The target was peptide deformylase from Elusimicrobium minutum.

Target sequence: MAVRRIVKYGEDILRQKLKPVDFKTLEPQLDAILQDMHDTCMSFQGAGLSANQIGLTHRIAMIFIPEKTPKGEAQKFKRYVVINPVIVSKKGCVTDEEGCLSLPGLWVEIERAESIVVHCLNEKGLPVEIHAKGFLAKALQHEIDHLDGKIFIDHADPKLKPEIKKELKKLSKNWS

Starting minibinder sequence: MKKVSTRRPVTPEEVEEFWAKFDDYLNDDPSKELLEELLKKAKQFDSPIWYFLAKELAEELEQ

In silico complex, binder last:
Amino acid sequence: MAVRRIVKYGEDILRQKLKPVDFKTLEPQLDAILQDMHDTCMSFQGAGLSANQIGLTHRIAMIFIPEKTPKGEAQKFKRYVVINPVIVSKKGCVTDEEGCLSLPGLWVEIERAESIVVHCLNEKGLPVEIHAKGFLAKALQHEIDHLDGKIFIDHADPKLKPEIKKELKKLSKNWS
Amino acid sequence: MKKVSTRRPVTPEEVEEFWAKFDDYLNDDPSKELLEELLKKAKQFDSPIWYFLAKELAEELEQ
Repeated sequence: MAVRRIVKYGEDILRQKLKPVDFKTLEPQLDAILQDMHDTCMSFQGAGLSANQIGLTHRIAMIFIPEKTPKGEAQKFKRYVVINPVIVSKKGCVTDEEGCLSLPGLWVEIERAESIVVHCLNEKGLPVEIHAKGFLAKALQHEIDHLDGKIFIDHADPKLKPEIKKELKKLSKNWS
Repeated sequence: MKKVSTRRPVTPEEVEEFWAKFDDYLNDDPSKELLEELLKKAKQFDSPIWYFLAKELAEELEQ
């Protein structure tokens, strides 16, 4: 169980569309995979993480929603684990800034569907339907994109692409 | 509000400070002033979880 290196913009695995996993084949390793994703995301103050961001090829993503936590206790989170997720419905439109652990320092205004419906397996391998809005909807769209080999800047207004390229060139010089 | 911006990385000390102030907001001092401070930090540093948190709290206040 460890904090893993976060794969960075320009590395090939971020552009790989991940195949659905067979849950029964995955299950013996699942707890270890989820622990590495959990520890890595929390160590870097991320709100979510996809498996390919730590060099794995399983179609799994994880999202954290902060919960009210009793004074003096470590901050608690509602954790969403989505295995083989598919967005089956999108409604509305919202624009907000997004950042990504794989593009450290870069924040861009991105348009997303306001609400979505996702079909996936949960961490017990049971099919679930998630009705999401607000941050959860934005985070799910962001993380599911990663599983499809897409990154958030792919959705940026084309007029911003020259500025994004310029900032990434500067930022990447300091990525470790 | 710029459509493309950059934010600096957090230090371990800044991480500890943010969560301590967040704990104070939730449990001791749910003031607008403390929320504004949390929002300012969330927009200054490269932390997706802080940004999400600050936006959710700000939206709740506007209701």

All structures were modelled, and every statement about binding is a prediction drawn from those models rather than a measurement.

The first design mutated binder valine 4 to leucine and serine 47 to methionine, and was predicted to be strongly deleterious. In the binder's strand, Leu4 reached target Leu106 but lost Leu160. In a loop, Met47 rested against target Gln45 without the serine's hydrogen bond to its backbone. Binder Val15 and Trp50 also lost Gln45, suggesting that added bulk disturbed this region. The starting sequence remained the baseline.

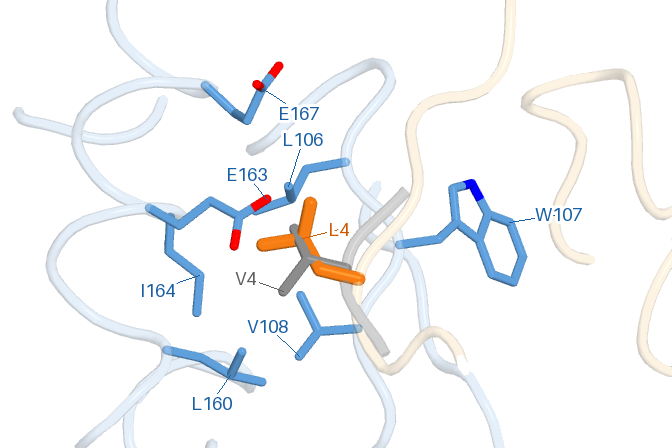
Valine 4 to leucine near target Leu106, Leu160 and Ile164, with the old side chain gray, the new one orange and target residues blue. Throughout, dashed lines are the polar contacts of just the one model drawn; the text follows the consensus of the predictions, so the two can differ.

Mutating serine 47 to arginine, isoleucine 49 to glutamine and phenylalanine 52 to alanine had a negative predicted effect. Arg47 hydrogen-bonded to target Gln45, but in the binder's third helix Gln49 gave up the isoleucine's contacts with target Gly46, Ala47 and Pro66, and Ala52 lost target Ile65. A polar amide may be poorly suited to this largely nonpolar surface.

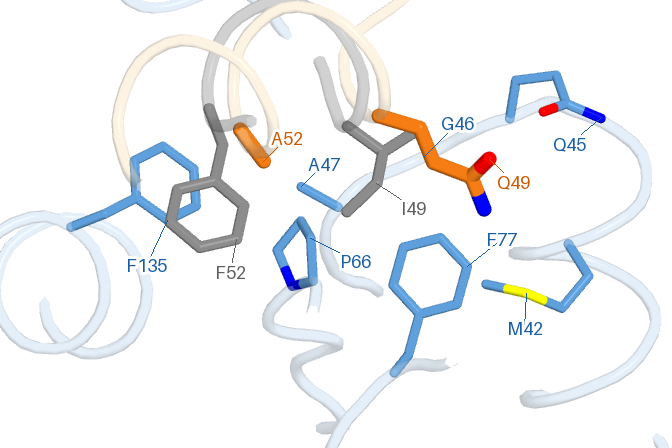
Isoleucine 49 to glutamine and phenylalanine 52 to alanine, with target Gly46, Ala47, Pro66 and Phe135.

The combination of arginine 7 to lysine and tyrosine 51 to tryptophan was predicted to be deleterious. Lys7, in the loop after the strand, preserved the salt bridge to target Glu97. Tyr51 had hydrogen-bonded to target Asp96 and lain against Glu97 and Trp107, whereas tryptophan only grazed Asp96. The larger ring, lacking a hydroxyl, was the more visible problem.

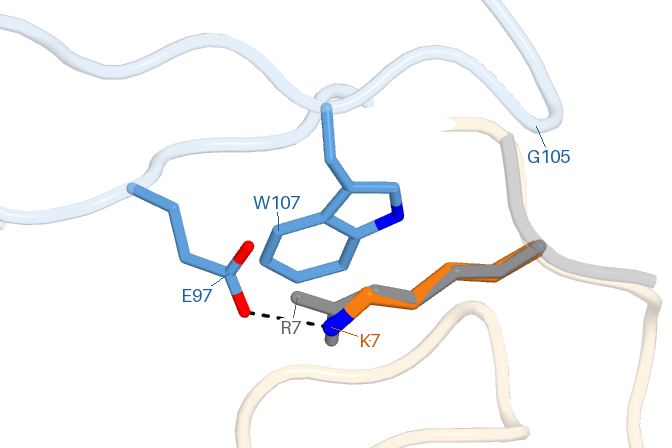
Arginine 7 to lysine, with target Glu97, Gly105 and Trp107.

A strongly negative effect was predicted for serine 5 to asparagine, arginine 7 to lysine and asparagine 27 to glycine. Binder positions 5 and 7 kept their interactions. In the first helix, Gly27 lost the hydrogen bond to the backbone of target Thr69 and most of the contact with Lys71. Glycine can also destabilize helices, but the contacts alone did not explain so large a decline.

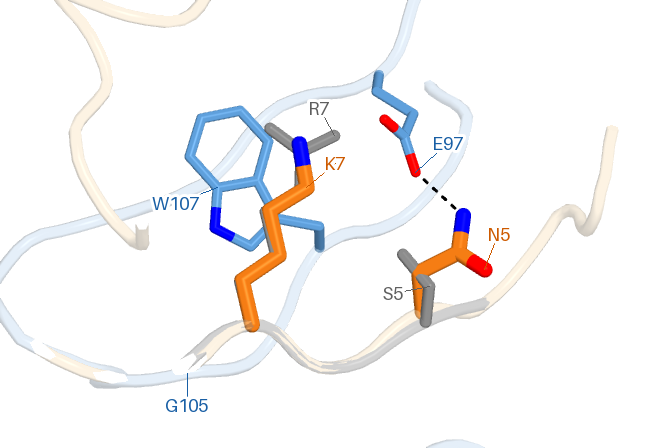
Serine 5 to asparagine and arginine 7 to lysine, with target Glu97, Gly105 and Trp107.

Lysine 3 to leucine, arginine 7 to leucine and aspartate 23 to asparagine were together predicted to be strongly deleterious. The binder could not be placed reliably, so its new contacts were unknown. Lys3 had touched target Glu109 and Leu160, while Asp23 had been peripheral. Leucine could not reproduce the Arg7 salt bridge to target Glu97, which was one possible cause.

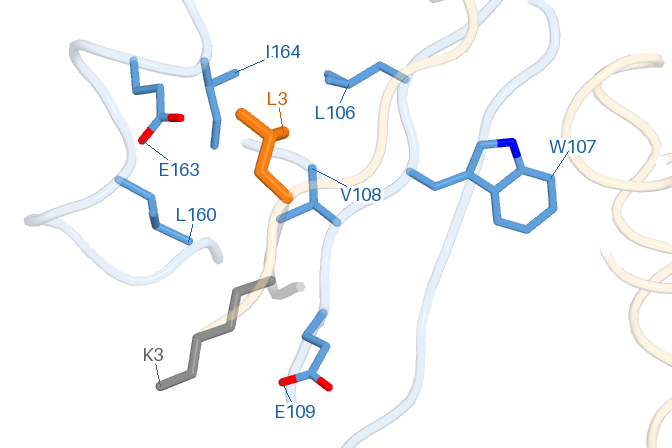
Lysine 3 to leucine, with target Val108, Glu109 and Leu160.

Mutating leucine 26 to isoleucine and phenylalanine 52 to alanine was predicted to be beneficial, and this design became the baseline. Position 26, in the first helix, remained at the edge of the interface. Ala52 lost target Ile65 but retained Pro66 and Phe135. Binder Lys43 gained a salt bridge to target Glu97, and Pro48 reached target Leu101. Removing the ring may have let the binder settle differently, although neither mutation was tested alone.

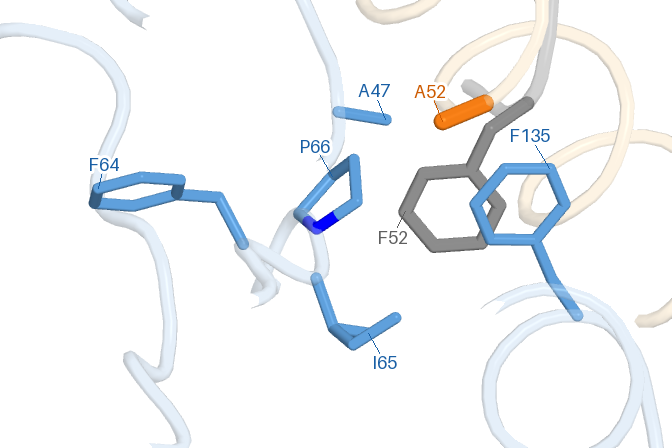
Phenylalanine 52 to alanine, with target Ile65, Pro66 and Phe135.

For serine 47 to arginine, isoleucine 49 to glutamine and leucine 53 to isoleucine, the predicted effect was strongly negative. Ile53 kept target Pro66 and exchanged Gln75 for Phe77. Gln49 again lost target Gly46 and Ala47, and as Arg47 engaged target Gln45, binder Val15 and Trp19 lost it. The Arg47 and Gln49 pair had now fared poorly in two backgrounds, making it the likelier cause.

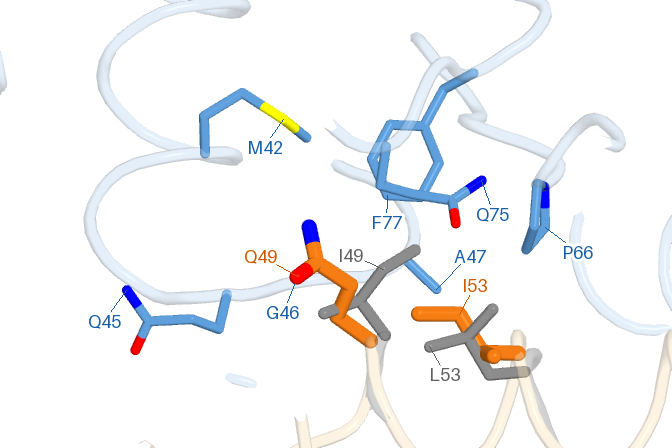
Isoleucine 49 to glutamine and leucine 53 to isoleucine, with target Gln45, Pro66, Gln75 and Phe77.

The design with arginine 7 to leucine and proline 48 to isoleucine was predicted to be strongly deleterious. Leu7 made no lasting contact, forfeiting the salt bridge to target Glu97, the backbone bond to Gly105 and the contact with Trp107. Ile48 extended to target Ala47, Gly99 and Cys100, but this wider reach apparently did not compensate. Proline may also have helped to start the third helix.

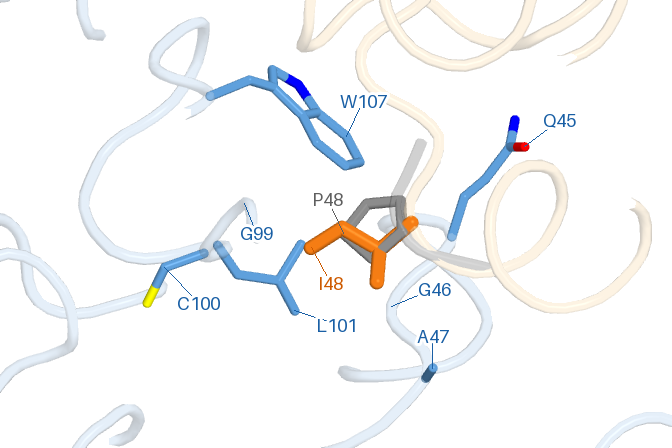
Proline 48 to isoleucine, with target Gly46, Gly99, Cys100, Leu101 and Trp107.

A negative effect was predicted for asparagine 27 to glutamine, alanine 52 to valine and glutamate 60 to aspartate. The longer Gln27 moved its hydrogen bonding from the backbone of target Lys71 to that of Gly72 and Glu73. Val52 touched the same residues as alanine, and Asp60 kept the salt bridge to target Lys68 with less close contact. These modest shifts identified no single cause.

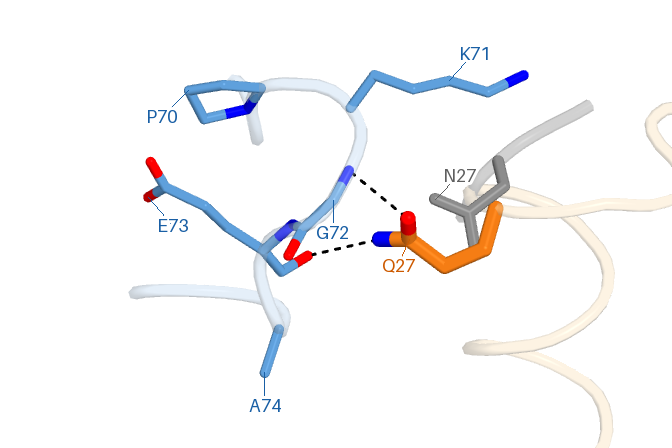
Asparagine 27 to glutamine, with the old binder laid onto the new pose beside target Lys71, Gly72 and Glu73.

Tryptophan 19 to threonine with tyrosine 51 to aspartate was predicted to be strongly deleterious. From the first helix, Trp19 had hydrogen-bonded to target Gln45 and rested against Gln75 and Phe77, and the short threonine held none of these. Asp51 retained only target Trp107. It also placed a negative charge near target Asp96 and Glu97, where repulsion was likely.

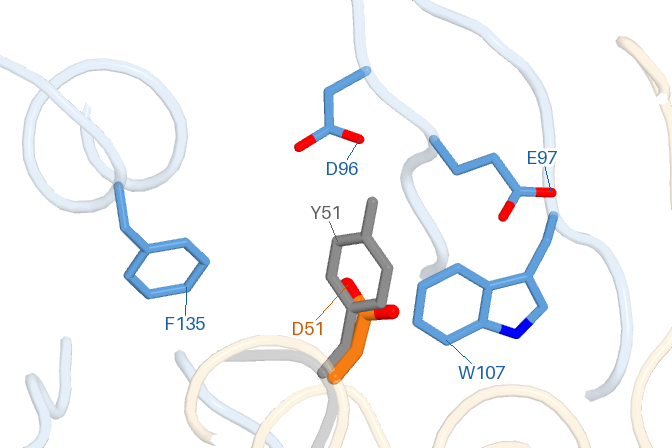
Tyrosine 51 to aspartate, with target Asp96, Glu97 and Trp107.

Mutating aspartate 46 to phenylalanine and glutamate 60 to threonine had a strongly negative predicted effect. In the loop before the third helix, Asp46 had hydrogen-bonded to target Trp107 and the backbone of Gly105. Phenylalanine spread across target Gly99, Cys100, Leu101 and Pro104 but could form neither bond, and Thr60 lost the salt bridge to target Lys68. Extra nonpolar contact seemed a poor exchange for these polar interactions.

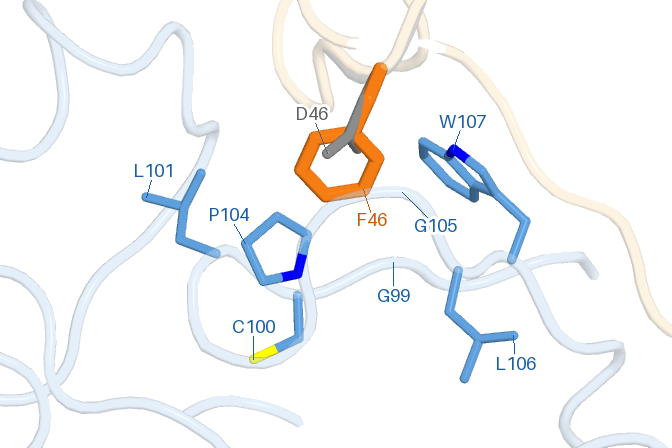
Aspartate 46 to phenylalanine, with target Leu101, Pro104, Gly105 and Trp107.

The pairing of tyrosine 51 to histidine and glutamate 60 to isoleucine was predicted to be deleterious. His51 stayed against target Trp107, touched Glu97 and hydrogen-bonded to Lys138, but lost Asp96, perhaps because it was too short. Near the end of the third helix, the uncharged Ile60 lost target Lys68. Either loss could have contributed.

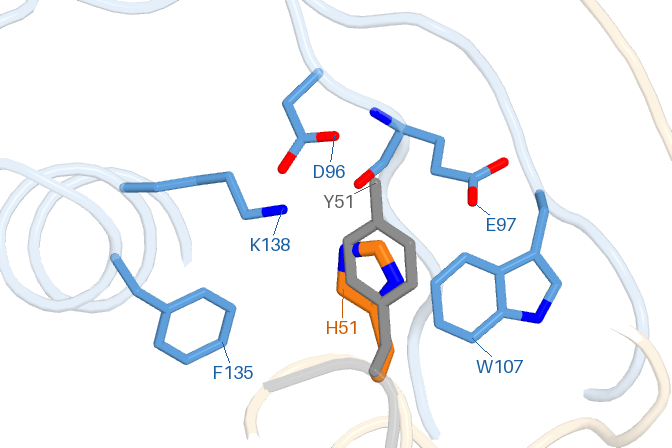
Tyrosine 51 to histidine, with target Asp96, Glu97, Trp107 and Lys138.

Threonine 6 to isoleucine, lysine 43 to asparagine and glutamate 59 to glutamine were together predicted to be neutral, leaving the baseline unchanged. Ile6 met target Glu167 and Leu171 as threonine had, and position 59 lost only marginal contacts. Asn43, in the second helix, gave up the salt bridge to target Glu97, while binder Ser5 regained a hydrogen bond there, possibly offsetting the loss.

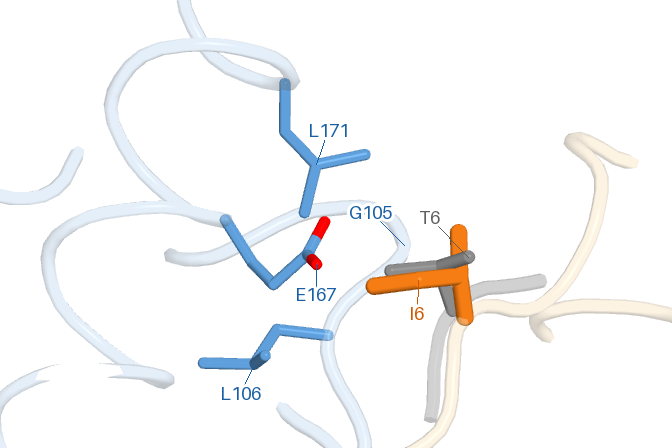
Threonine 6 to isoleucine, with target Glu167 and Leu171.

The predicted effect of tyrosine 25 to phenylalanine, alanine 52 to isoleucine and leucine 53 to glutamate was neutral, and they were not kept. Position 25 lay away from the interface, and Ile52 retained target Pro66 and Phe135. Glu53 still touched target Pro66 and now hydrogen-bonded to Gln75. This part of the third helix appeared to tolerate varied size and polarity.

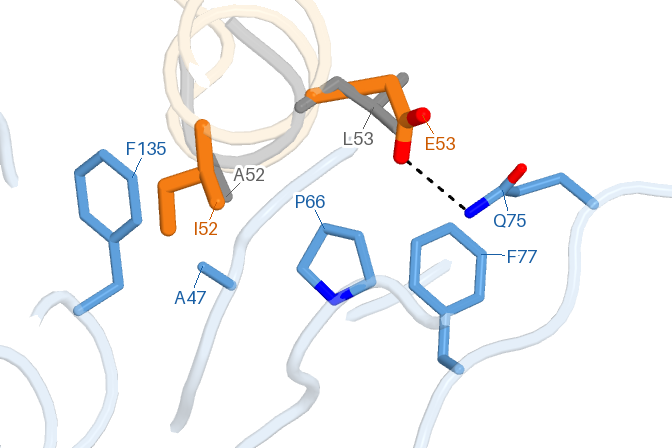
Alanine 52 to isoleucine and leucine 53 to glutamate, with target Pro66, Gln75 and Phe135.

Introducing lysine 3 to phenylalanine, tyrosine 51 to tryptophan and glutamate 60 to tyrosine was predicted to be strongly deleterious. Modelling gave no dependable binding arrangement. Large rings had replaced residues that engaged target Glu109, Asp96 and Lys68, respectively, so crowding or lost polar interactions were plausible but unconfirmed explanations.

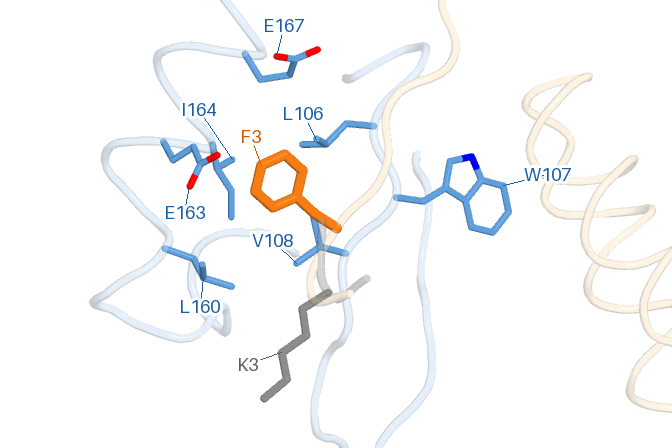
Lysine 3 to phenylalanine, with target Val108, Leu160 and Glu163.

A strongly negative effect was predicted for serine 5 to threonine, aspartate 23 to asparagine and aspartate 46 to asparagine. Thr5 preserved the backbone bond to target Trp107, and Asn23 remained peripheral. Asn46 kept its hydrogen bond to Trp107 but lost target Gly105, while binder Trp19 and Trp50 lost their bonds to target Gln45. Position 46 may need the carboxylate itself, since even the similarly sized amide did not reproduce its contacts.

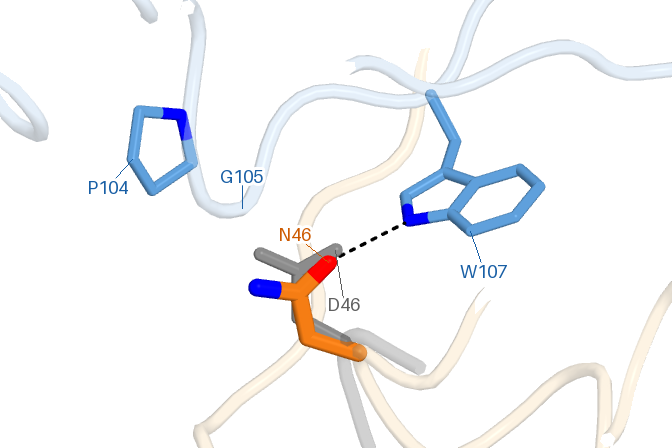
Aspartate 46 to asparagine, with target Pro104, Gly105 and Trp107.

The design carrying valine 4 to alanine, valine 15 to leucine and asparagine 27 to phenylalanine was predicted to be strongly deleterious. Ala4 only brushed target Leu160, Glu163 and Ile164, and Leu15 loosened the contact with target Gln45. Phe27 lay against target Pro70 and Lys71 without the asparagine's hydrogen bond. Together with the earlier leucine variant, this suggested a preference for valine's intermediate size at position 4.

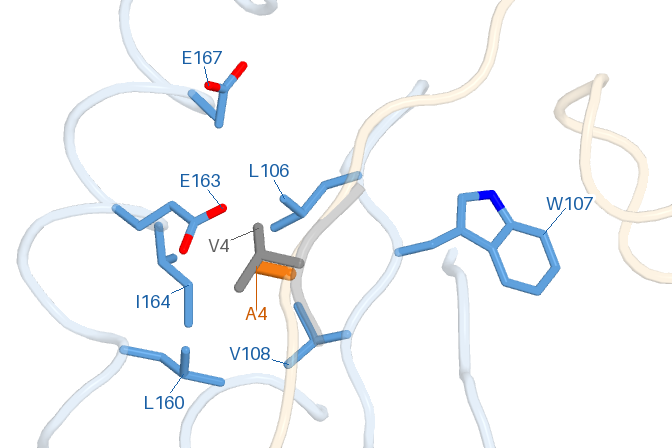
Valine 4 to alanine, with target Leu160, Glu163 and Ile164.

Lysine 3 to proline, lysine 43 to arginine and leucine 53 to isoleucine had a positive predicted effect, and all were carried into a new baseline. Pro3 retained the backbone bond to target Glu109 and the contact with Leu160, and may have stiffened the approach to the strand. Arg43 maintained the salt bridge to target Glu97, while Ile53 kept Pro66 but lost Gln75. Binder Phe22 took up that contact, and Asp23 engaged target Lys71 and Gly72. The gain could not be assigned to one mutation.

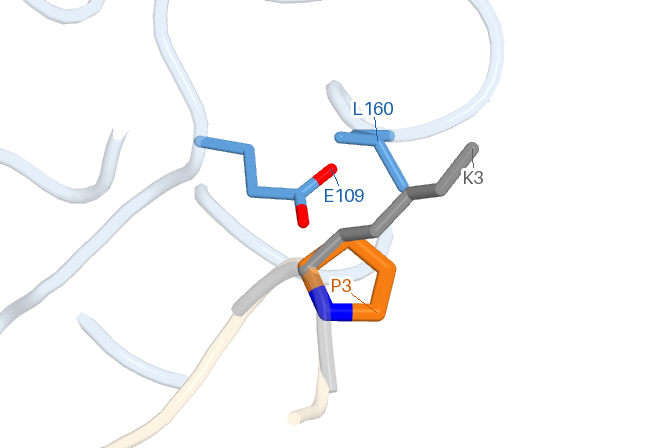
Lysine 3 to proline, with target Glu109 and Leu160.

Mutating tyrosine 51 to valine and glutamate 56 to arginine was predicted to be strongly deleterious. Val51 kept target Trp107 but lost the hydrogen bonds to Asp96 and Glu97. Arg56 reached target Pro66, Glu67 and Lys68, where glutamate had made no lasting contact, yet binder Trp19 lost target Gln45 and Phe77. As with the other replacements of Tyr51, the missing phenol was a likely contributor.

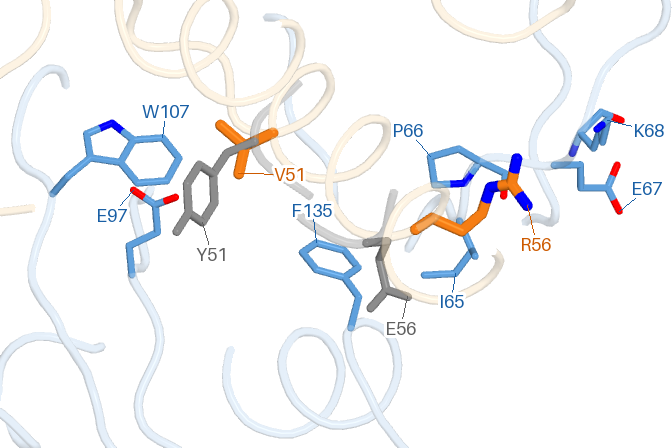
Tyrosine 51 to valine and glutamate 56 to arginine, with target Pro66, Lys68, Glu97 and Trp107.

The best design overall carried lysine 3 to proline, leucine 26 to isoleucine, lysine 43 to arginine, phenylalanine 52 to alanine and leucine 53 to isoleucine. It was predicted to bind far better than the starting sequence, with a confidently modelled interface.

Final sequence: MKPVSTRRPVTPEEVEEFWAKFDDYINDDPSKELLEELLKKARQFDSPIWYAIAKELAEELEQ

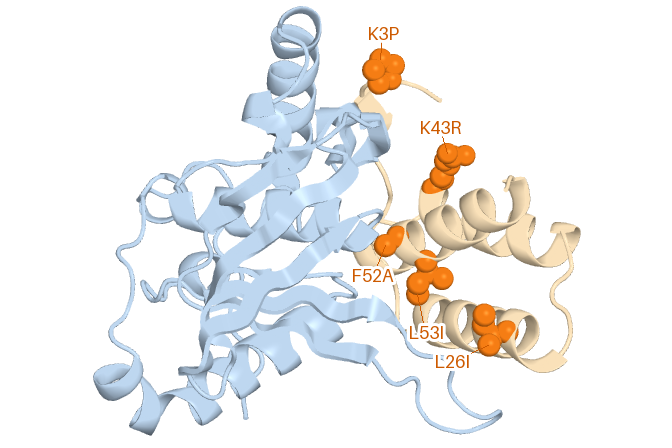
The final complex, with the target pale blue, the binder pale orange and side chains that differ from the start as orange spheres.

Although the mutations were always tested in groups, the predictions favored a consistent arrangement. A short binder strand and its flanking residues formed backbone bonds with target Gly105, Trp107 and Glu109, with proline accepted at position 3 and a medium hydrophobic residue, Val4, against target Leu160 and Ile164. The acidic patch of target Asp96 and Glu97 favored the hydroxyl-bearing ring of Tyr51 and the positive charges of Arg7, Arg43 and Lys55. Binder Asp46 supplied a short carboxylate to target Gly105 and Trp107.

Around target Gln45 and Phe77, the predictions favored the large aromatic Trp19, a small Ser47, a rigid Pro48 and a hydrophobic Ile49. Target Lys71 was met by the polar and acidic binder residues Asp23, Asp24, Asn27 and Asp28, while positions 6, 52 and 53 appeared more permissive. The predictions disfavored replacing Tyr51, Asp46 or Arg7, enlarging position 47, making position 49 polar, and trading hydrogen bonds or salt bridges for additional hydrophobic bulk.